Student: What surface of the target, a major tail protein, does this nanobody cover? Here are the sequences.

Target: MAKVFNVYKKDGSKVLTEVTSPAKITGLLADKTYPKGEFQVSAIEEGKAESEKVDIPEFKTQALIVDPPVEPSETA

Starting nanobody: QVQLVESGGGLVQAGGSLRLSCAASGSISNIIEMGWYRQAPGKQRELVAAIYSSGTARYADSVKGRFTISRDNAKNTVYLQMNSLKPGDTAVYYCNLLRTRDSTLNEYWGQGTQVTVSS

Predicted structure:
Amino acid sequence: MAKVFNVYKKDGSKVLTEVTSPAKITGLLADKTYPKGEFQVSAIEEGKAESEKVDIPEFKTQALIVDPPVEPSETA
Amino acid sequence: QVQLVESGGGLVQAGGSLRLSCAASGSISNIIEMGWYRQAPGKQRELVAAIYSSGTARYADSVKGRFTISRDNAKNTVYLQMNSLKPGDTAVYYCNLLRTRDSTLNEYWGQGTQVTVSS
């Protein structure tokens, strides 16, 4: 019943297969802008053929919020 | 967070017209597409129409030539103009939005609006 998605790189390789939302595209650099069309998405409704691929618009990954190593205590 | 607010549903006679609206609120960037789905009792939900961020639209075969999807980018609002309505168009119509946030695909659904087409 749930709509699922495939995510592709522009070279046609599939990087996510039949995932549900929310779905994280892994292996990306933090704080990086990925141009329109670097990734593409298609949808599959239950019982339907896979839709055409559609370019994902330009997006920017979050900067890493790097927590320092856990210390035994914090000063007040 | 994205919220979708639908309006424009109702009761209409066959051959009539309705215009659905869906406004997206919140911090909205990186929209891939917005669209309309519908579900009649006892049936699977089906795509009715979708419009990509580019402005290109696609339609289910059953509504081609009768329905027109459009988008107001400044308001993040999508519209569905439904003409020549048939009893078979009776369904709950849901707004849908797909976007990326960070590297994550997010899909959002509205609460739905009832469209009833009487003969």

Tutor: It covers a hydrophobic patch formed by the target's Phe5, Val41, Ile56 and Phe59, bordered by Lys3, Glu45, Gln62 and the loop from Ser21 to Ile25. The binder's CDR3 supplies most of the contacts, joined by CDR1, CDR2 and the framework. Numbering is sequential along each chain, not by an antibody scheme. All structures and binding effects here are computed, not measured, and may be mistaken.

Student: What do the binder substitutions S53T and E107A do?

Tutor: The design is far less likely to bind, by the model, than its parent, meaning the best design so far. Binder Ser53 only grazes target Pro57, whereas Glu107 forms a salt bridge with target Lys3, lies against Phe5 and has a backbone hydrogen bond to Ser21. The variant has no reliable placement. Losing the charge pair is a plausible cause, though the substitutions aren't separated.

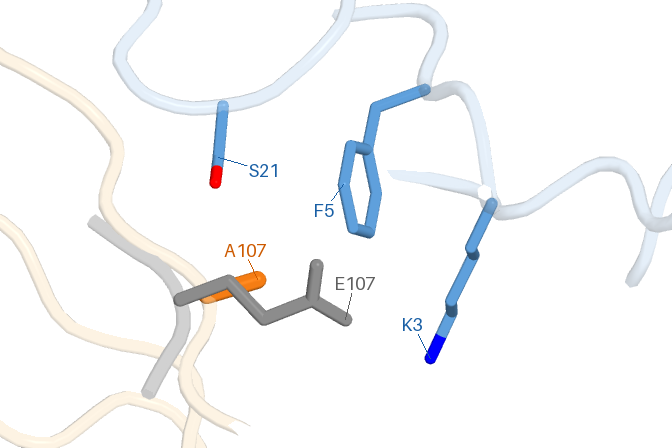
E107A beside target Lys3, Phe5 and Ser21, with the old side chain gray, the new one orange and target residues blue. Each close-up shows one of several predicted models, with close polar atoms joined by dashes; the text follows the consensus of the predictions, so the two can differ.

Student: What about N30S with R101Y?

Tutor: This pair is predicted to stabilize the complex, and the design becomes the parent. Ser30 keeps the hydrogen bond that Asn30 makes to the backbone of target Glu58. Arg101 has no lasting partner, but Tyr101 hydrogen-bonds to target Gln62, which may contribute. Elsewhere, binder Leu105 gains contact with target Phe5, while binder Thr104 leaves target Lys24.

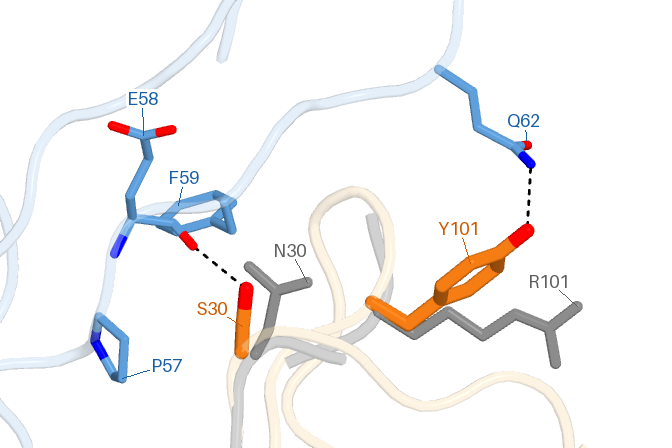
N30S and R101Y with target Pro57, Glu58, Phe59 and Gln62.

Student: And I32Y, D102G, L105F and E107D together?

Tutor: They are predicted to destabilize the complex severely. In the parent, Ile32 rests on target Val41, Ile56 and Pro57, Asp102 bonds to target Gln62, Leu105 meets target Phe5, and Glu107 pairs with target Lys3. Larger rings might crowd the patch, glycine might loosen the loop, and aspartate has less reach, but no trustworthy structure emerges to tell these apart.

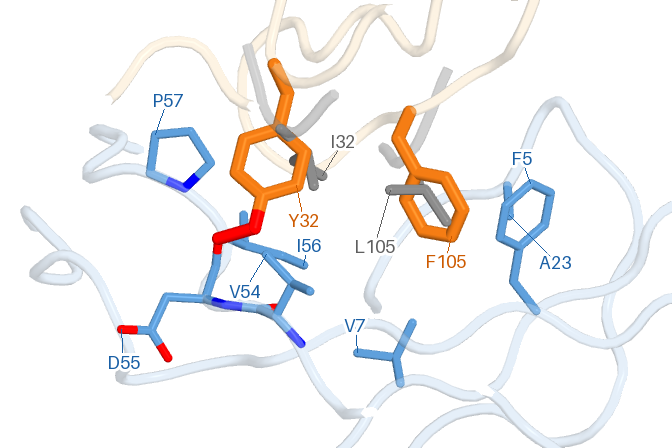
L105F and I32Y near target Phe5, Ala23, Ile56 and Pro57.

Student: How does L105I with E107V fare?

Tutor: By the model, binding becomes much less likely. Leu105 touches target Phe5 and shares a backbone hydrogen bond with target Ala23; what isoleucine does here is unknown, since the binder's position is uncertain. Valine cannot replace Glu107's salt bridge to target Lys3, which again suggests that this pairing matters.

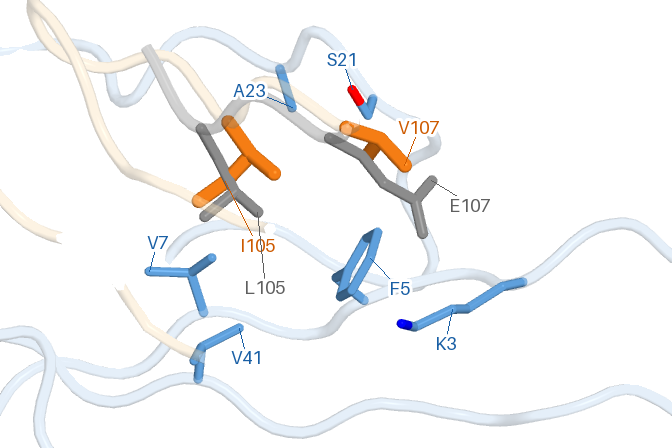
L105I and E107V laid onto the parent's pose, near target Lys3, Phe5, Ala23 and Val41.

Student: What happens with S30F and Y101L?

Tutor: The complex is predicted to be strongly destabilized. Phe30 leans on target Glu58 but has no hydroxyl to bond with its backbone, and Leu101 gives up the hydrogen bond to target Gln62. These border sites seem to suit polar groups, although packing also shifts along CDR3, with binder Leu105 losing target Phe5.

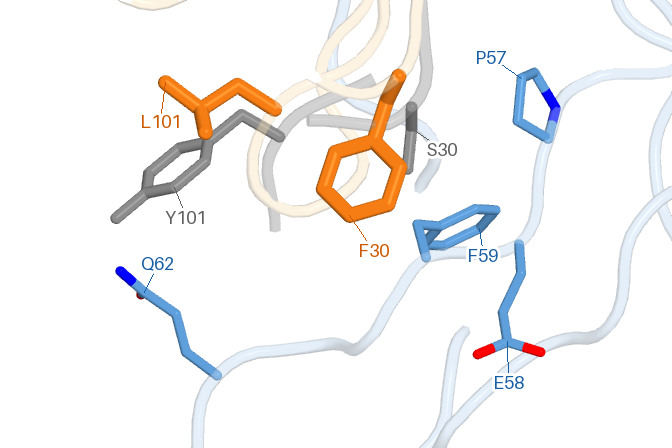
S30F and Y101L beside target Glu58, Phe59 and Gln62.

Student: And R58K with T100V?

Tutor: This design is more likely to bind, by the model, and both substitutions carry forward. Neither arginine nor lysine at binder position 58 holds on to the target. Val100 sits against target Ile56 and Phe59 just as Thr100 does, but with a methyl in place of the hydroxyl. That probably suits such nonpolar neighbors, though an effect of R58K can't be excluded.

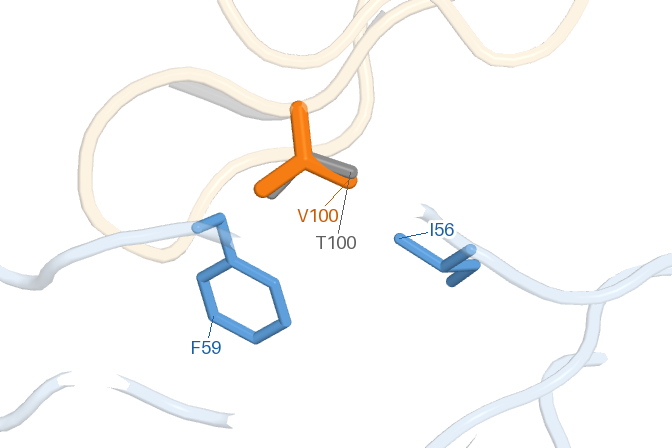
T100V beside target Ile56 and Phe59.

Student: What comes of L98Q, V100T, Y101A and L105F?

Tutor: A large predicted destabilization. Leu98 lies against target Phe5, which polar Gln98 hardly reaches. Thr100 returns a hydroxyl to the hydrophobic patch, and Ala101 loses what is by now only a faint contact with target Gln62. Phe105 retains leucine's contacts. Poorer hydrophobic matching is a reasonable guess, but no single substitution can be blamed.

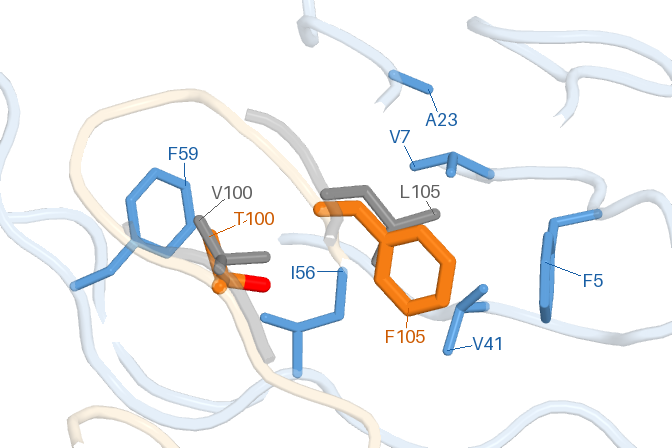
L105F and V100T among target Phe5, Val41, Ile56 and Phe59.

Student: How about S30D, S53K, D102E and N106Y?

Tutor: That design is much less likely to bind, by the model. Asp30 touches target Pro57 but loses the bond to the Glu58 backbone. The longer Glu102 still hydrogen-bonds to target Gln62, though no longer to its backbone. Lys53 finds no partner, and Tyr106 settles against target Pro22. The lost backbone bonds may outweigh the added packing.

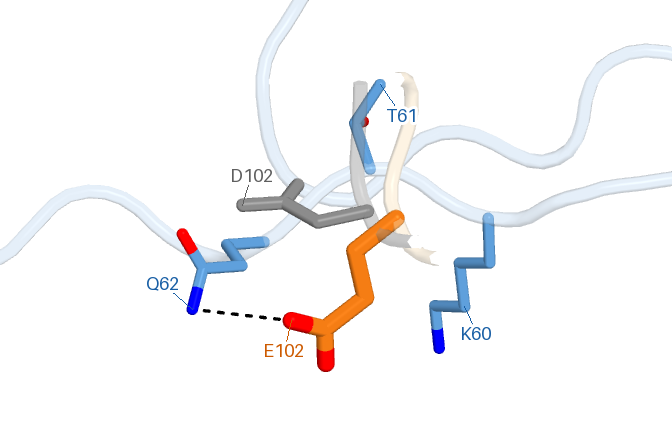
D102E beside target Lys60, Thr61 and Gln62.

Student: What do S54G and R99Q do?

Tutor: They leave predicted stability about the same, so the parent stays. Neither binder position engages the target before or after, which fits that result despite some contacts shifting elsewhere.

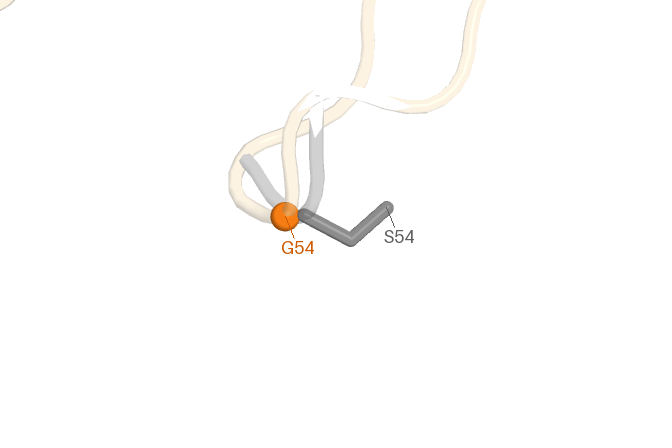
S54G, with no target residue close enough to draw.

Student: And I31R, I32V, S53H and Y101R?

Tutor: Binding is less likely, by the model. Arg31, like Ile31, only brushes target Pro57. Val32 keeps isoleucine's partners and adds target Val54, His53 rests on target Pro57, and new hydrogen bonds appear elsewhere. However, Arg101 doesn't hold target Gln62, and binder Ser30 and Tyr37 lose their bonds to target Glu58 and Glu45. This mixture doesn't clearly explain the result.

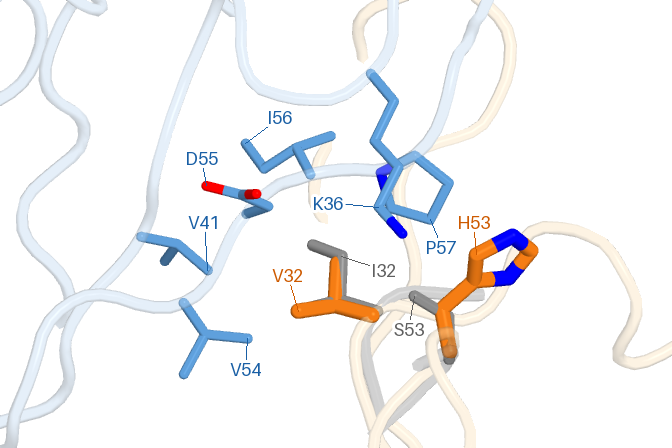
I32V and S53H near target Val41, Val54, Ile56 and Pro57.

Student: What about I28V with T56G?

Tutor: The design is about as likely to bind as the parent, by the model, and isn't adopted. Both binder positions lack a stable contact with the target, whether they carry the old residue or the new.

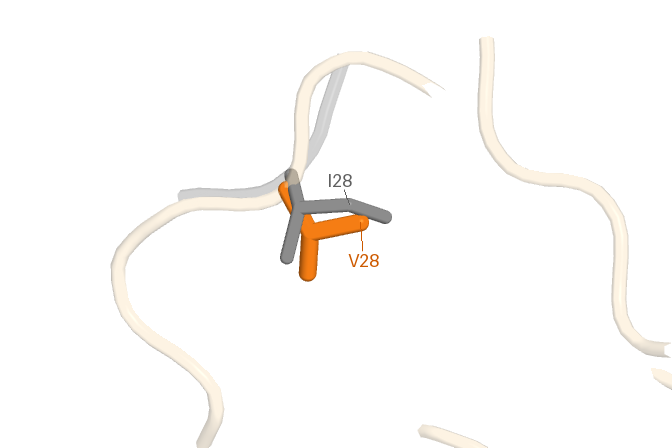
I28V, with no target residue near enough to show.

Student: How do I32L and D102T turn out?

Tutor: They are predicted to destabilize the complex greatly. Leu32 still meets target Val41, Ile56 and Pro57, although its different branching might fit less well. Thr102 stays against target Gln62 but lacks aspartate's bond to the backbone, and binder Thr104 comes away from target Pro22 and Ala23. One reading is that CDR3 has lost an anchor.

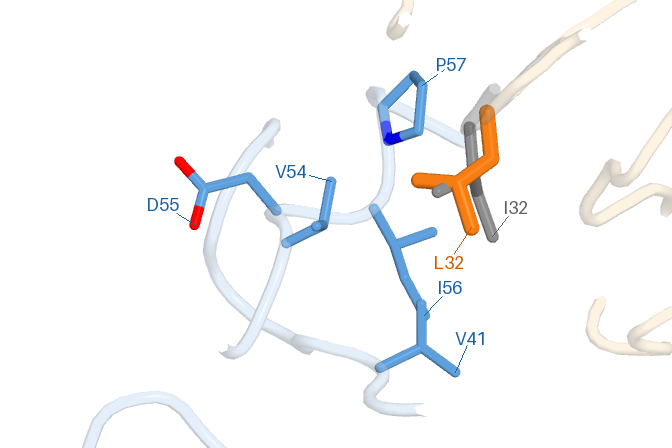
I32L beside target Val41, Ile56 and Pro57.

Student: And T104D with L105P?

Tutor: By the model, this design is far less likely to bind. Thr104 lies on target Pro22 and Ala23, and Leu105 pairs its backbone with that same alanine. No dependable arrangement is found for the variant. Proline has no backbone NH and could disrupt the pairing, while aspartate would put a charge against nonpolar residues.

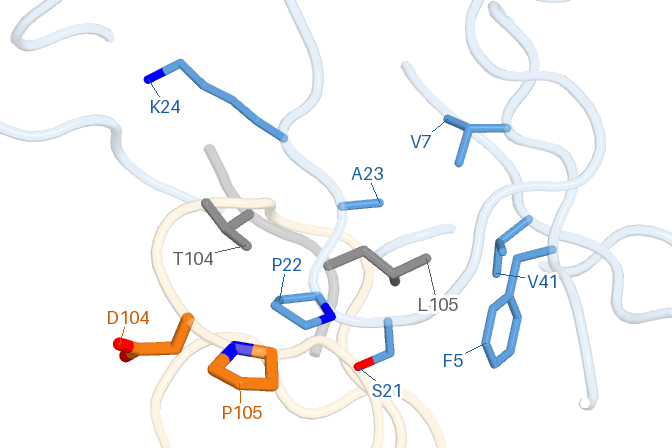
L105P and T104D laid onto the parent's pose, near target Phe5, Pro22, Ala23 and Val41.

Student: What follows from I28V, T56G, A57T and L105I?

Tutor: Together they are predicted to stabilize the complex, and all four pass into the new parent. Ile105 keeps the backbone bond to target Ala23 and the contact with Val41, while trading target Phe5 for Ile56. Binder Ser103 also gains target Leu28. The other three substituted positions don't engage the target, and I28V with T56G made no difference earlier. Isoleucine's shape is therefore the likeliest explanation, although A57T is never tested alone. That also points toward E107V as the trouble in the earlier design containing L105I.

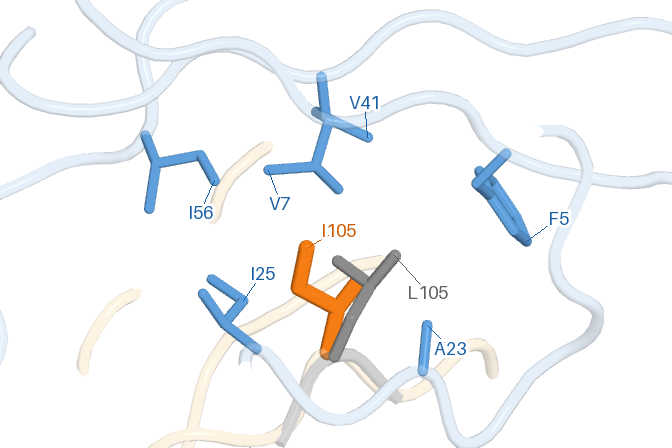
L105I among target Phe5, Ala23, Val41 and Ile56.

Student: What about Y101K and Y108H?

Tutor: They make binding less likely, by the model. Lys101 loses tyrosine's light touch on target Gln62, and binder Ser103 slips off target Leu28. Binder position 108 has no steady partner either way. Such small changes explain the outcome only weakly.

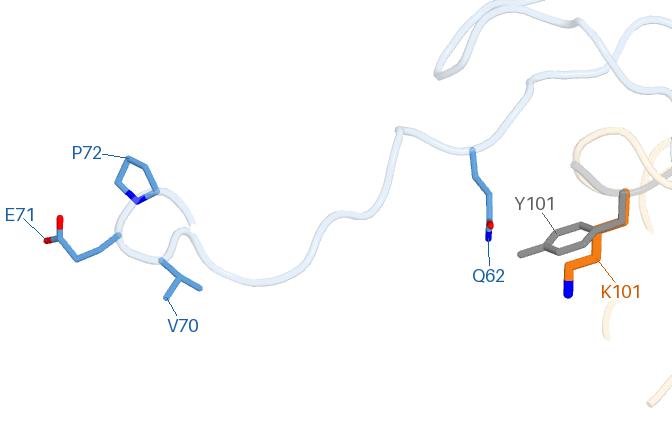
Y101K near target Gln62, Val70, Glu71 and Pro72.

Student: And S30N with I32Y?

Tutor: The prediction is a heavily destabilized complex. Ser30 bonds to target Glu58 and Ile32 fits against target Val41, Ile56 and Pro57, but the variant can't be placed with confidence. Asn30 makes the same bond in the starting design, so suspicion falls on Tyr32, whose ring may be too bulky.

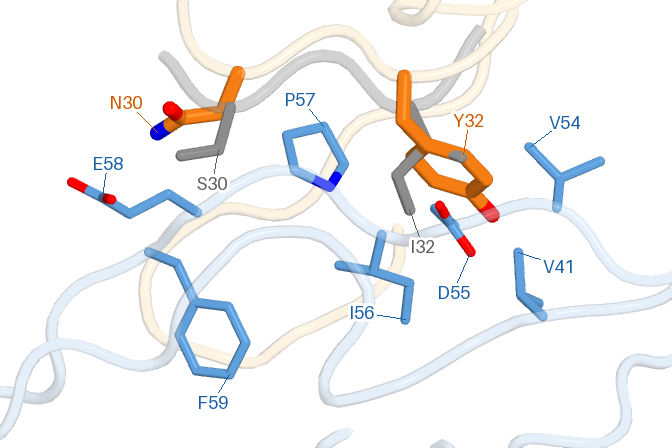
I32Y and S30N near target Val41, Ile56, Pro57 and Glu58.

Student: How does G26R with S27G compare?

Tutor: The modelled likelihood of binding is essentially unchanged, and the parent is kept. These CDR1 positions make no persistent contact with the target in either form, which may be why even an added arginine is tolerated.

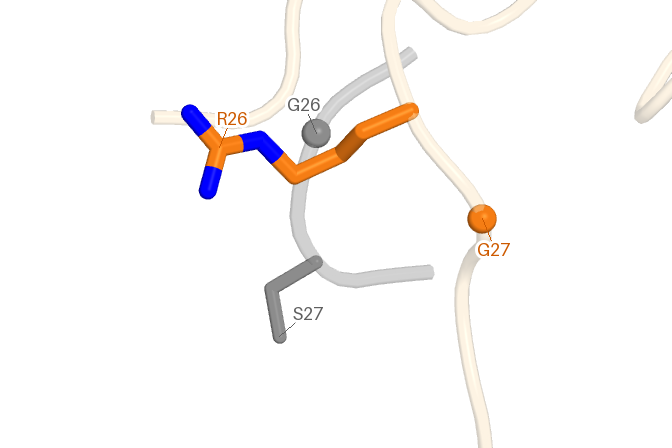
S27G and G26R, with the parent laid onto the new pose and no target residue close enough to draw.

Student: What do Y101S and D102S do?

Tutor: They are predicted to destabilize the complex. Ser102 preserves the hydrogen bond to the backbone of target Gln62 but no longer nestles against that residue, and Ser101 doesn't reach it. Binder Ser30 also loses its bond to target Glu58. Some packing is gained elsewhere, but the smaller side chains may cover this edge too thinly.

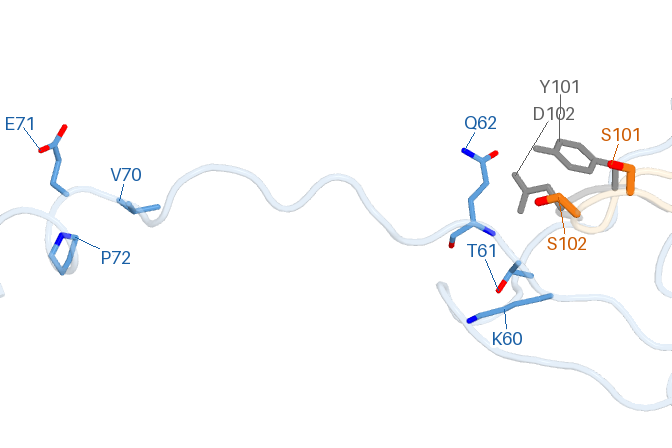
D102S and Y101S near target Lys60, Thr61, Gln62 and Glu71.

Student: And S27N with I105T?

Tutor: That design is far less likely to bind, by the model. Binder position 27 remains out of contact. Thr105 keeps the backbone pairing with target Ala23 and adds a hydrogen bond there, but loses isoleucine's contacts with target Val41 and Ile56. The extra bond apparently can't replace hydrophobic packing, even though binder Leu98 now reaches target Val41.

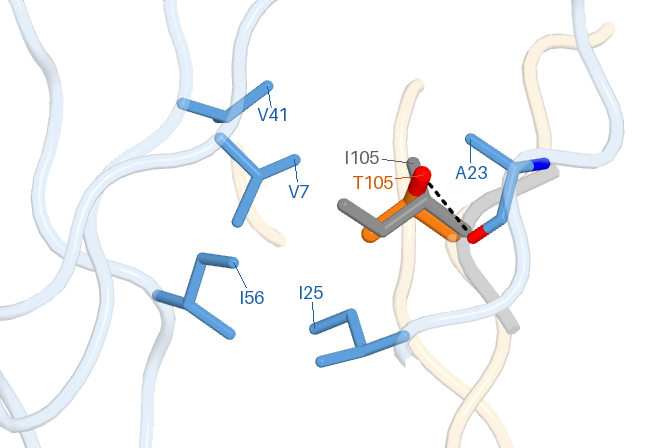
I105T among target Ala23, Ile25, Val41 and Ile56.

Student: Which design comes out best overall?

Tutor: The one carrying I28V, N30S, T56G, A57T, R58K, T100V, R101Y and L105I. By the model, it is far more likely to bind than the starting nanobody, and its interface is predicted with confidence.

Its sequence is: QVQLVESGGGLVQAGGSLRLSCAASGSVSSIIEMGWYRQAPGKQRELVAAIYSSGGTKYADSVKGRFTISRDNAKNTVYLQMNSLKPGDTAVYYCNLLRVYDSTINEYWGQGTQVTVSS

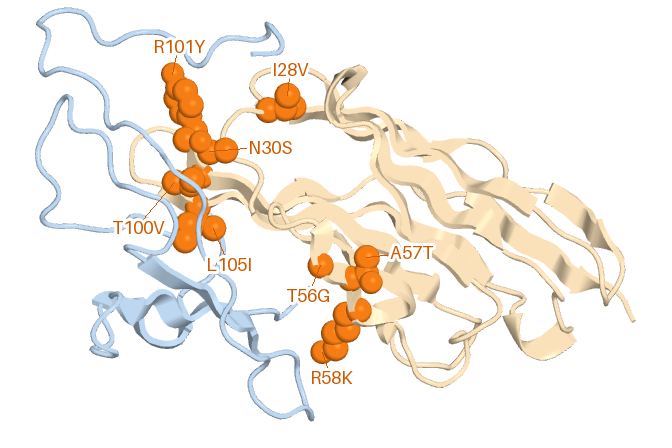
The whole final complex, with the target pale blue, the binder pale orange and the side chains that differ from the start as orange spheres.

Student: So what does this target want from a binder?

Tutor: The predictions favor medium-sized aliphatic side chains over the hydrophobic patch: binder Ile32 and Ile105 on target Val41 and Ile56, binder Val100 on target Ile56 and Phe59, and binder Leu98 on target Phe5. Alongside them, the backbone of binder Ser103 and Ile105 pairs with target Ile25 and Ala23.

Around the rim, they favor polar groups of suitable length: binder Glu107 for target Lys3, binder Asp102 for the backbone of target Gln62, and a small hydrogen-bonding residue such as Ser30 for the backbone of target Glu58. Tyrosine appears preferable at binder position 101, although its contact is faint.

Because the substitutions come in groups, these assignments are inferences. Still, the predictions argue against tyrosine at binder position 32, polar residues at 98 or 105, proline in the paired stretch of CDR3, and replacing Asp102 or Glu107, even with the other acidic residue.